The target is an HPt domain-containing protein from Alphaproteobacteria: MERSVTILRVEEPARFNPDRLEKLCAELGEVQAESEVANALGEIGVLLERIAAIGDRNGIAQLAGFLGKLISASDKIGMATLARVARDVEASYARGDAVALAATLARLQRVGERSILAVWDLEDLSG

The starting binder is an antibody Fv: VH: QVQLVQSGAEVKKPGASVKVSCKAFGYHFNLGAIHWVRQAPGQGLEWVGWITIMSLKTNYAQKFQGRVTMTRDTSISTAYMELSRLRSDDTAVYYCARNALSRRGFYIWGQGTMVTVSS VL: DIQMTQSPSSVSASVGDRVTIACRASESISKYLNWYQQRPGKAPQLLIYAASKLQSGVPSRFSGSGSGTDFTLTINSLQPEDFATYYCQQSDDYPLTFGGGTKLEIK

Computed backbone of the complex, before any changes:
Amino acid sequence: MERSVTILRVEEPARFNPDRLEKLCAELGEVQAESEVANALGEIGVLLERIAAIGDRNGIAQLAGFLGKLISASDKIGMATLARVARDVEASYARGDAVALAATLARLQRVGERSILAVWDLEDLSG
Amino acid sequence: QVQLVQSGAEVKKPGASVKVSCKAFGYHFNLGAIHWVRQAPGQGLEWVGWITIMSLKTNYAQKFQGRVTMTRDTSISTAYMELSRLRSDDTAVYYCARNALSRRGFYIWGQGTMVTVSS
Amino acid sequence: DIQMTQSPSSVSASVGDRVTIACRASESISKYLNWYQQRPGKAPQLLIYAASKLQSGVPSRFSGSGSGTDFTLTINSLQPEDFATYYCQQSDDYPLTFGGGTKLEIK
Repeated sequence: MERSVTILRVEEPARFNPDRLEKLCAELGEVQAESEVANALGEIGVLLERIAAIGDRNGIAQLAGFLGKLISASDKIGMATLARVARDVEASYARGDAVALAATLARLQRVGERSILAVWDLEDLSG
Repeated sequence: QVQLVQSGAEVKKPGASVKVSCKAFGYHFNLGAIHWVRQAPGQGLEWVGWITIMSLKTNYAQKFQGRVTMTRDTSISTAYMELSRLRSDDTAVYYCARNALSRRGFYIWGQGTMVTVSS
Repeated sequence: DIQMTQSPSSVSASVGDRVTIACRASESISKYLNWYQQRPGKAPQLLIYAASKLQSGVPSRFSGSGSGTDFTLTINSLQPEDFATYYCQQSDDYPLTFGGGTKLEIK
């Protein structure tokens, strides 16, 4: 029994901060706000792919940079759960906890996938 | 600028089907949903349903359930509404419309497609 | 389904007048109420969203108020271009539903 098994939830909630989306619309207008959301989603998708490519190899220098960009993009468009999970990965990395790092990286990928789909489907975001 | 451009007017017989297209111009077609709303001559507005572009969820008003199918093709930024088993009271202008972030209503509408059903 | 009731069904008014149009929901829709203007032969255009917020590019003579079940569109100092039909629409729950419309004739 040398390997720790992360208890996987079948589905983890993806929470959003609707105030961020409303603020973005108020600042930029509706058309530009939609463009900024679409751009952020594209960036988040690419960052999650790059993080997945590193997560099994201890590619430390790139991971911190990708997480910072992921947090920034997630916060911009109100992806609260994804931003929080990314910060948990940062914390696990900073304290050198390899088991927590592996678990939070796996959680990041699951939450990231659900969060991207939920934002593309705007009709489910606020109720 | 984001714009929705619909296919041209259609004349159909009862029992036929019609497929109306709605082409988006703009870089955010994939975000959110396209709604369809119709208006019979001299009448008010009636919501038909919506389709989410990326997740392909649909929601149809009960009276159209089983007769309407909404689809899209992201490669050409186009949404479609197909209505089957047409009858004379389906005669209407059919609009596509884009809902806004944060429930801001339909801020972009297509020009409308007149569908006439007559024997 | 949430029923939306508009009144009056039509109104005649002169340029410069103030007009008020009412919309009532059959159950609370919070502030999720939109107003549209439809000119003859044209698609509807969004005027007001979230009961009281003015859509970009809409003249400030248009205003909306209300919450819950009772909502009002007000047009101050009517202009000739305001001749149109006005619809309320709830965006709180599916199916989305519209009021029956109010035809504004300028005399």

The site is mostly helical and rich in acidic side chains, with one stretch around Glu30 and Glu34 and another around Trp120 and Asp121. Binder residues carry a VH or VL label, and all others belong to the target. Numbering runs sequentially along each chain rather than by an antibody scheme. Every structure and binding outcome here is a computer prediction, not a measurement.

Problem: True or false: compared with the starting design, VH Lys57Arg alters predicted binding very little.

Solution: True. The lysine, in CDR-H2, rests against Asp121 and forms a salt bridge with it. Arginine keeps that bridge and adds one to Asp124, but gives up the packing. Either positive side chain seems to suit this acidic patch, and the starting design stays.

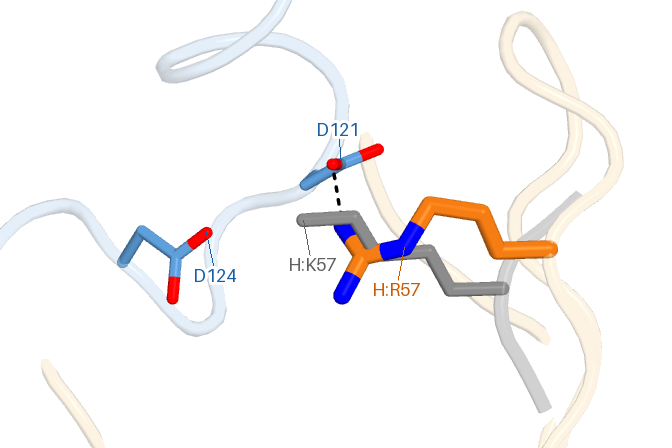
VH Lys57Arg beside Asp121 and Asp124, with the old side chain gray, the new one orange and target residues blue. In every panel, a dashed line is a polar contact in that particular model; the discussion ignores those that don't recur across predictions.

Problem: After VH Gly32Ala and VL Tyr94Leu, how well is the antibody expected to bind?

Solution: Probably less well than before. VH Gly32, in CDR-H1, makes a backbone-to-backbone hydrogen bond with Trp120, while VL Tyr94, in CDR-L3, only grazes Glu123. The mutant cannot be placed reliably on the target. A methyl group may crowd the paired backbones, though either change could be responsible.

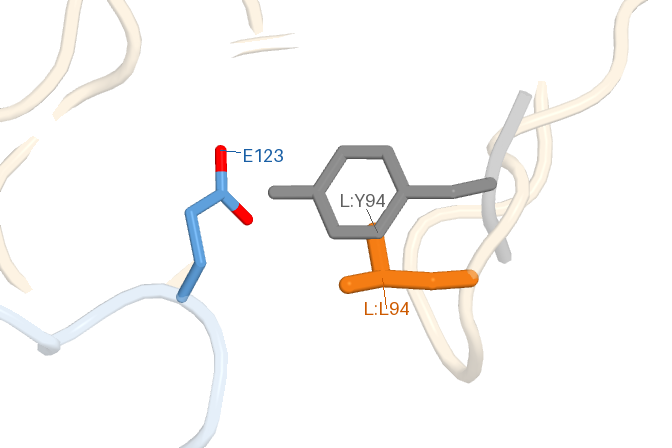
VL Tyr94Leu beside target Glu123.

Problem: Is predicted binding better after VH Tyr27Phe and VH Lys57Tyr, or not?

Solution: It's worse. VH Tyr27, which lies against Ser35, loses its hydroxyl, and VH position 57 loses the charge that pairs with Asp121. With no dependable pose for the mutant, it is unclear which loss matters.

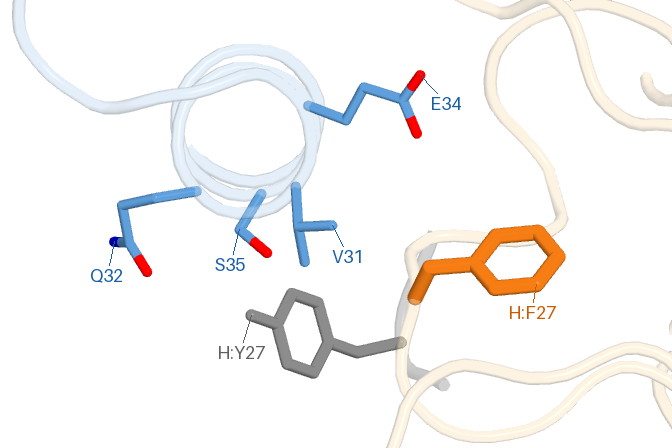
VH Tyr27Phe laid onto the earlier pose, near target Val31, Gln32, Glu34 and Ser35.

Problem: True or false: VH Ser102Arg makes little difference to predicted binding.

Solution: True. This CDR-H3 serine brushes Pro18, Leu21 and Glu22. With arginine the pose shifts, and the new residue packs against Trp120, bonds to its backbone and forms a salt bridge with Asp121. VH Leu101 also reaches Asp124, but VL Lys53 loses its bridge to Glu22. The gains and losses may cancel, and the change is not kept.

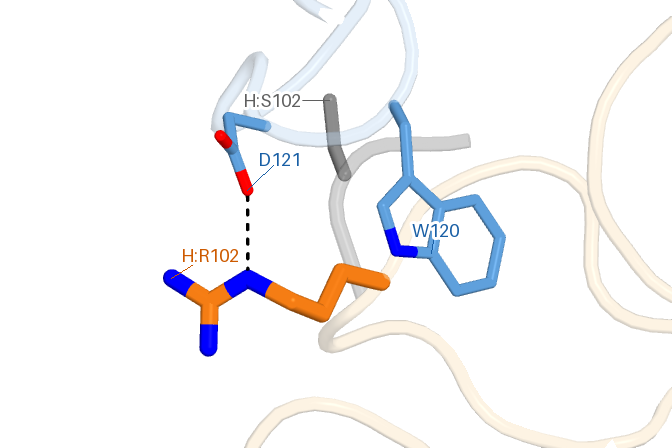
VH Ser102Arg near target Trp120 and Asp121, with the old binder laid onto the new pose.

Problem: After VH Met54Leu and VH Ser55His, how well is the antibody expected to bind?

Solution: Probably about as well as before. Leucine sits against Trp120 just as methionine does. Histidine preserves the serine's hydrogen bond to Asp121 and adds packing against Leu117 and Asp121. Both largely inherit the old jobs, which may explain the tie, so the starting design remains.

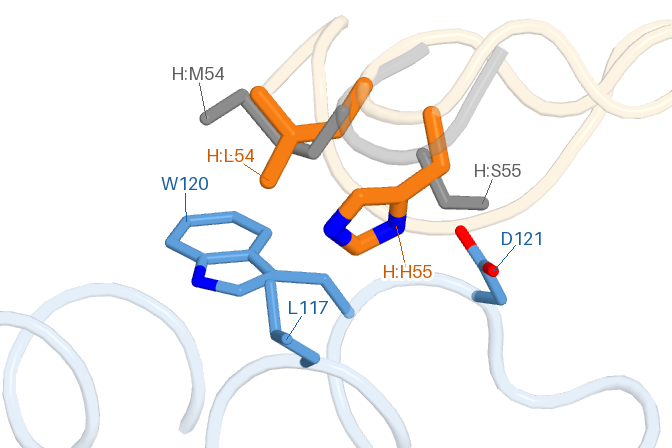
VH Met54Leu and VH Ser55His with target Leu117, Trp120 and Asp121.

Problem: Is predicted binding better after VH Leu101Trp and VH Tyr107Glu, or not?

Solution: No, it's worse. VH Leu101 nestles among Cys25, Ala33, Glu34 and Leu122, while VH Tyr107 lies against Glu30 and Glu34 and hydrogen-bonds to the latter. No trustworthy pose emerges for the mutant. Tryptophan may be too bulky, and glutamate may be repelled by its acidic neighbors.

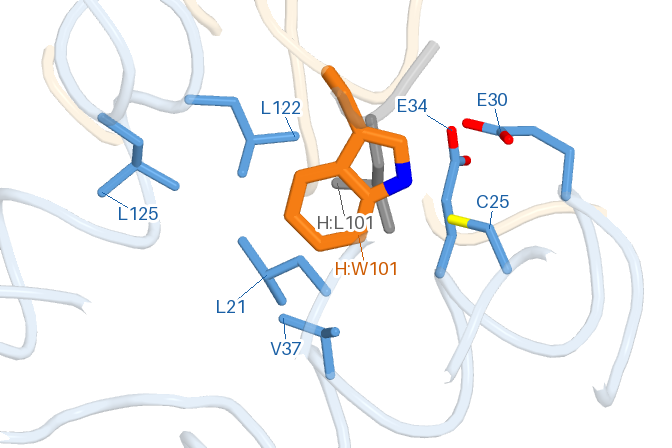
VH Leu101Trp laid onto the earlier pose, among target residues including Cys25, Glu34 and Leu122.

Problem: True or false: VH Met54Phe with VH Asn99His leaves predicted binding nearly unchanged.

Solution: False; predicted binding improves, and this becomes the best design so far. Methionine packs against Trp120, whereas phenylalanine covers both Trp120 and Leu117. VH Asn99 skims Glu34, and its replacement has no consistent target contact. Broader hydrophobic packing is a plausible explanation, but the histidine could also help by shaping CDR-H3.

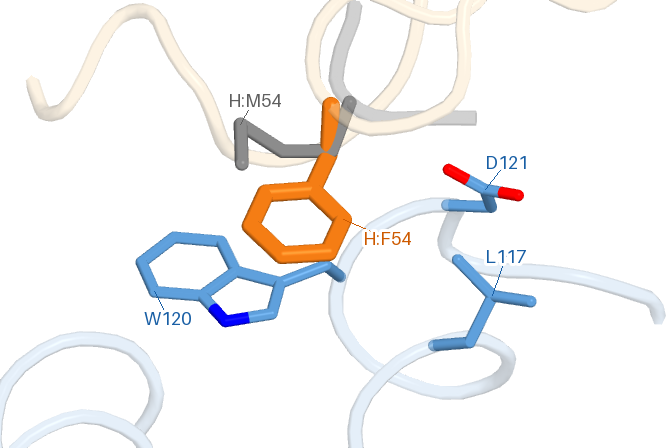
VH Met54Phe with target Leu117, Trp120 and Asp121.

Problem: After VH Gly32Met, how well is this new design expected to bind?

Solution: Probably far less well. Glycine bonds to the Trp120 backbone, and with methionine there is no convincing pose. This change comes alone, so the loss belongs to it. The likely reason is that backbones this close leave no room for a side chain.

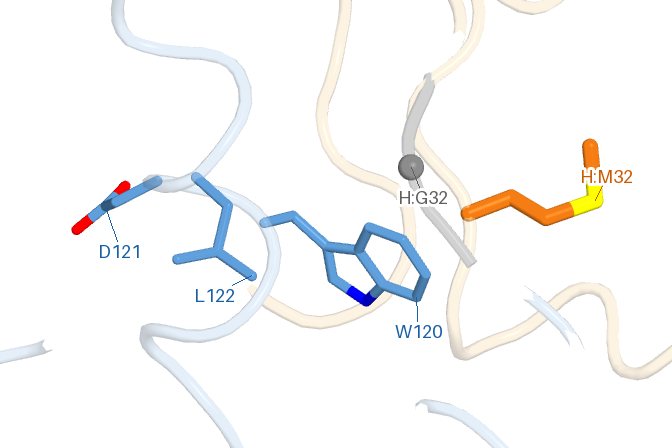
VH Gly32Met with target Trp120, Asp121 and Leu122.

Problem: Is predicted binding better after VH Tyr27Gly and VH Thr52Ser, or not?

Solution: It's worse. In the best design so far, VH Tyr27 only brushes Glu34, and glycine makes similarly faint contact with Val31. At VH position 52, serine trades threonine's packing against Asp121 for a hydrogen bond to it. These contacts don't clearly explain the decline, though glycine might loosen CDR-H1.

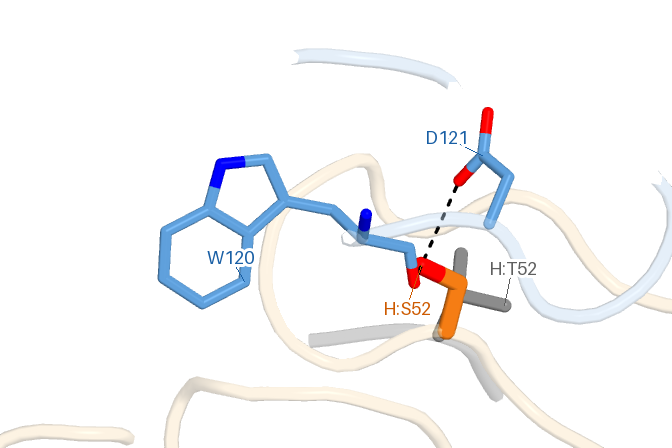
VH Thr52Ser with target Trp120 and Asp121.

Problem: True or false: compared with the best design so far, VH Gly32Val with VH Arg103Glu alters predicted binding very little.

Solution: False; it deteriorates sharply. Valine puts a branched side chain where glycine bonds to Trp120, and glutamate reverses the charge of an arginine paired with Asp124. Both could hurt, but the mutant has no reliable pose to show how.

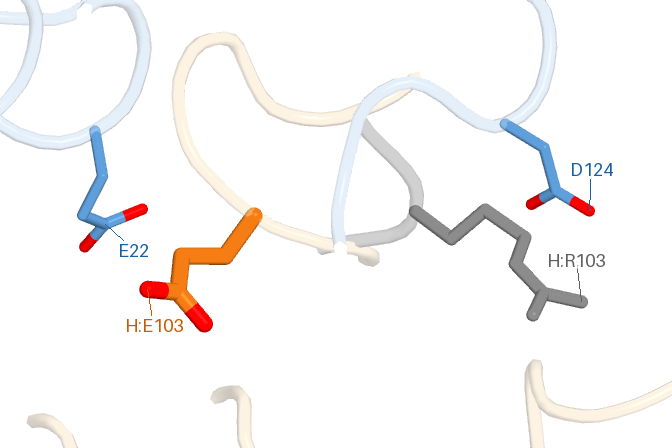
VH Arg103Glu laid onto the earlier pose, near target Glu22 and Asp124.

Problem: After VH Phe54Lys and VH Ala100Ser, how well is the antibody expected to bind?

Solution: Probably about as well as before. Lysine loses phenylalanine's contact with Leu117 but still lies against Trp120, presumably using its long carbon chain. Serine hydrogen-bonds to Glu30, which alanine scarcely reaches. One change may offset the other, or the ring may matter little. Neither is carried forward.

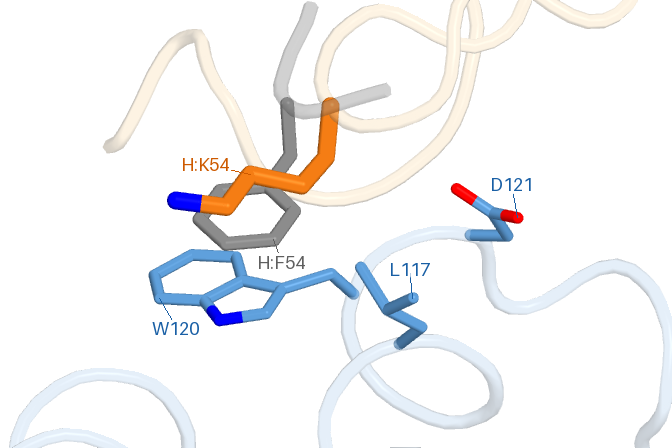
VH Phe54Lys with target Leu117, Trp120 and Asp121.

Problem: Is predicted binding better after VH Gly32His and VH Thr52Tyr, or not?

Solution: No, it's far worse. Rings replace both the glycine bonded to Trp120 and the threonine resting on Asp121, and the binder's placement becomes uncertain. Crowding at VH position 32 would fit the earlier mutants, so the result says little about the tyrosine.

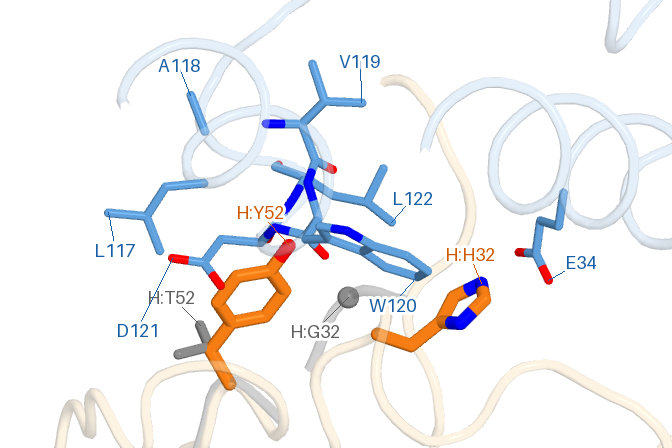
VH Gly32His and VH Thr52Tyr laid onto the earlier pose, near target Glu34 and Leu117 through Leu122.

Problem: True or false: VH Thr52Lys has very little effect on predicted binding.

Solution: False; predicted binding improves, and this is now the best design so far. Lysine retains threonine's packing against Asp121 and adds a hydrogen bond to its backbone. The pose shifts too: VH Arg103 gains a salt bridge to Glu30, VH Lys57 loses its bridge to Asp121, and VH Val2 and VH Leu31 lose their packing against Val31 and Val37, respectively. A long, flexible, positive side chain seems well suited to this acidic stretch.

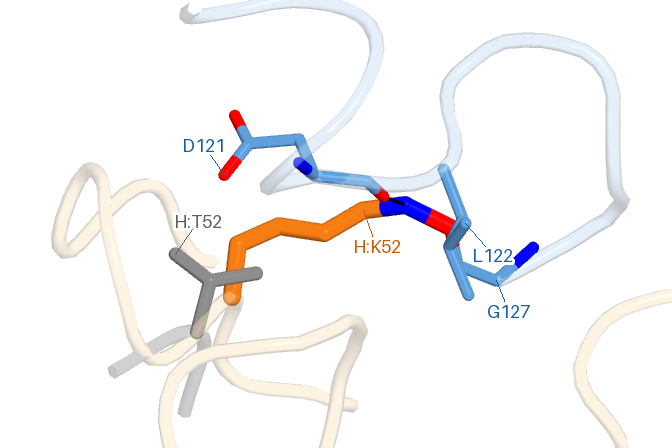
VH Thr52Lys with target Asp121, Leu122 and Gly127.

Problem: After VH Gly26Asp and VH Ser55Gly, how well is the antibody expected to bind?

Solution: Probably far less well. VH Gly26 hardly meets Val31, but VH Ser55 holds Asp121 through both backbone and side-chain hydrogen bonds. The mutant yields no credible pose. Losing the hydroxyl may undo that grip, and adding aspartate near an acidic surface may also cost something.

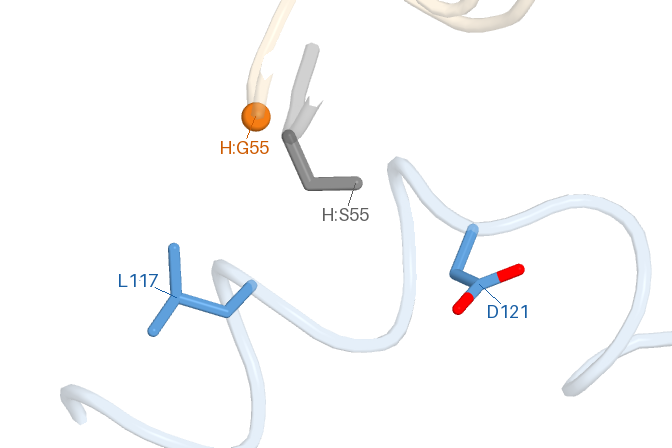
VH Ser55Gly with target Leu117 and Asp121.

Problem: Is predicted binding better after VH Arg103His and VL Tyr94Lys, or not?

Solution: Better, yes, and both changes are kept. Histidine gives up arginine's bridge to Glu30 and only grazes Leu125. Lysine packs against Gly127, replacing tyrosine's hydrogen bond to that backbone. The benefit may lie elsewhere, since VH Lys52 gains a hydrogen bond to Ser126, VH His99 now meets Leu122, and VH Leu101 reaches Val37. Neither change can be credited alone.

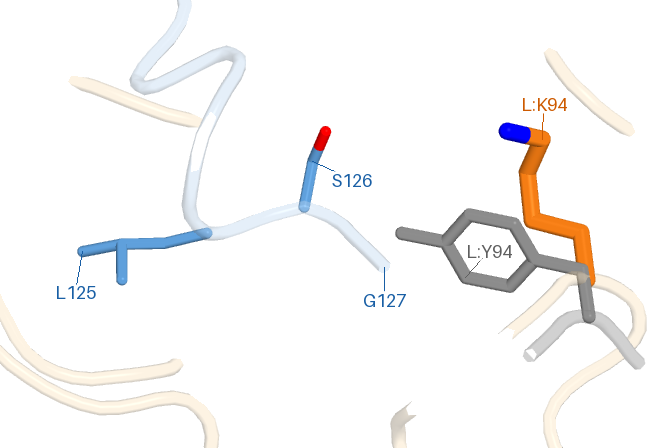
VL Tyr94Lys with target Leu125, Ser126 and Gly127.

The best design overall combines VH Thr52Lys, VH Met54Phe, VH Asn99His, VH Arg103His and VL Tyr94Lys. Its interface is modelled with confidence, and it is predicted to bind far better than the start.

Its sequence is: VH: QVQLVQSGAEVKKPGASVKVSCKAFGYHFNLGAIHWVRQAPGQGLEWVGWIKIFSLKTNYAQKFQGRVTMTRDTSISTAYMELSRLRSDDTAVYYCARHALSHRGFYIWGQGTMVTVSS VL: DIQMTQSPSSVSASVGDRVTIACRASESISKYLNWYQQRPGKAPQLLIYAASKLQSGVPSRFSGSGSGTDFTLTINSLQPEDFATYYCQQSDDKPLTFGGGTKLEIK

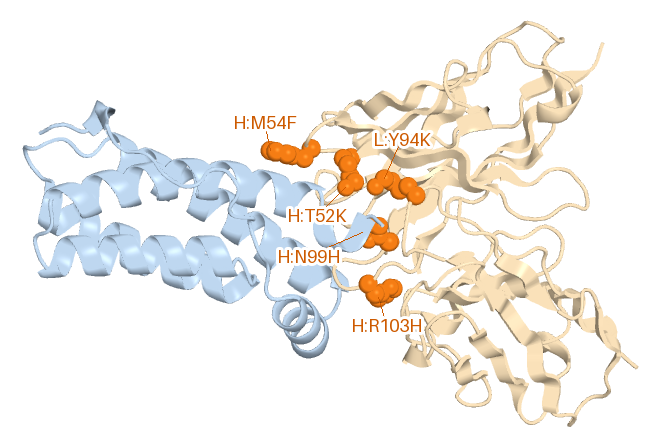
The final complex, with the target pale blue, the binder pale orange and side chains that differ from the start as orange spheres.

So what does this target want? The predictions favor a close fit around Trp120 and Asp121, with glycine at VH 32 for the backbone pairing, lysine at VH 52, and a hydrogen-bonding side chain such as serine or histidine at VH 55. VH 54 accepts several side chains that can lie against Trp120, with phenylalanine also covering Leu117.

Across the site, the favored design keeps the medium-sized, hydrophobic VH Leu101 among Cys25, Val37 and Leu122, and the VH Tyr107 ring against Glu30. Positive side chains meet the acids: VH Arg98 pairs with Glu34, VH Lys57 with Glu123, and VL Lys53 with Glu22. An extra salt bridge, however, does not guarantee better predicted binding.

The clearest thing to avoid is any side chain at VH 32. Evidence from paired changes also argues, less firmly, against more bulk at VH 101, glycine at VH 55, replacing VH Tyr27, and new negative charges facing this acidic surface.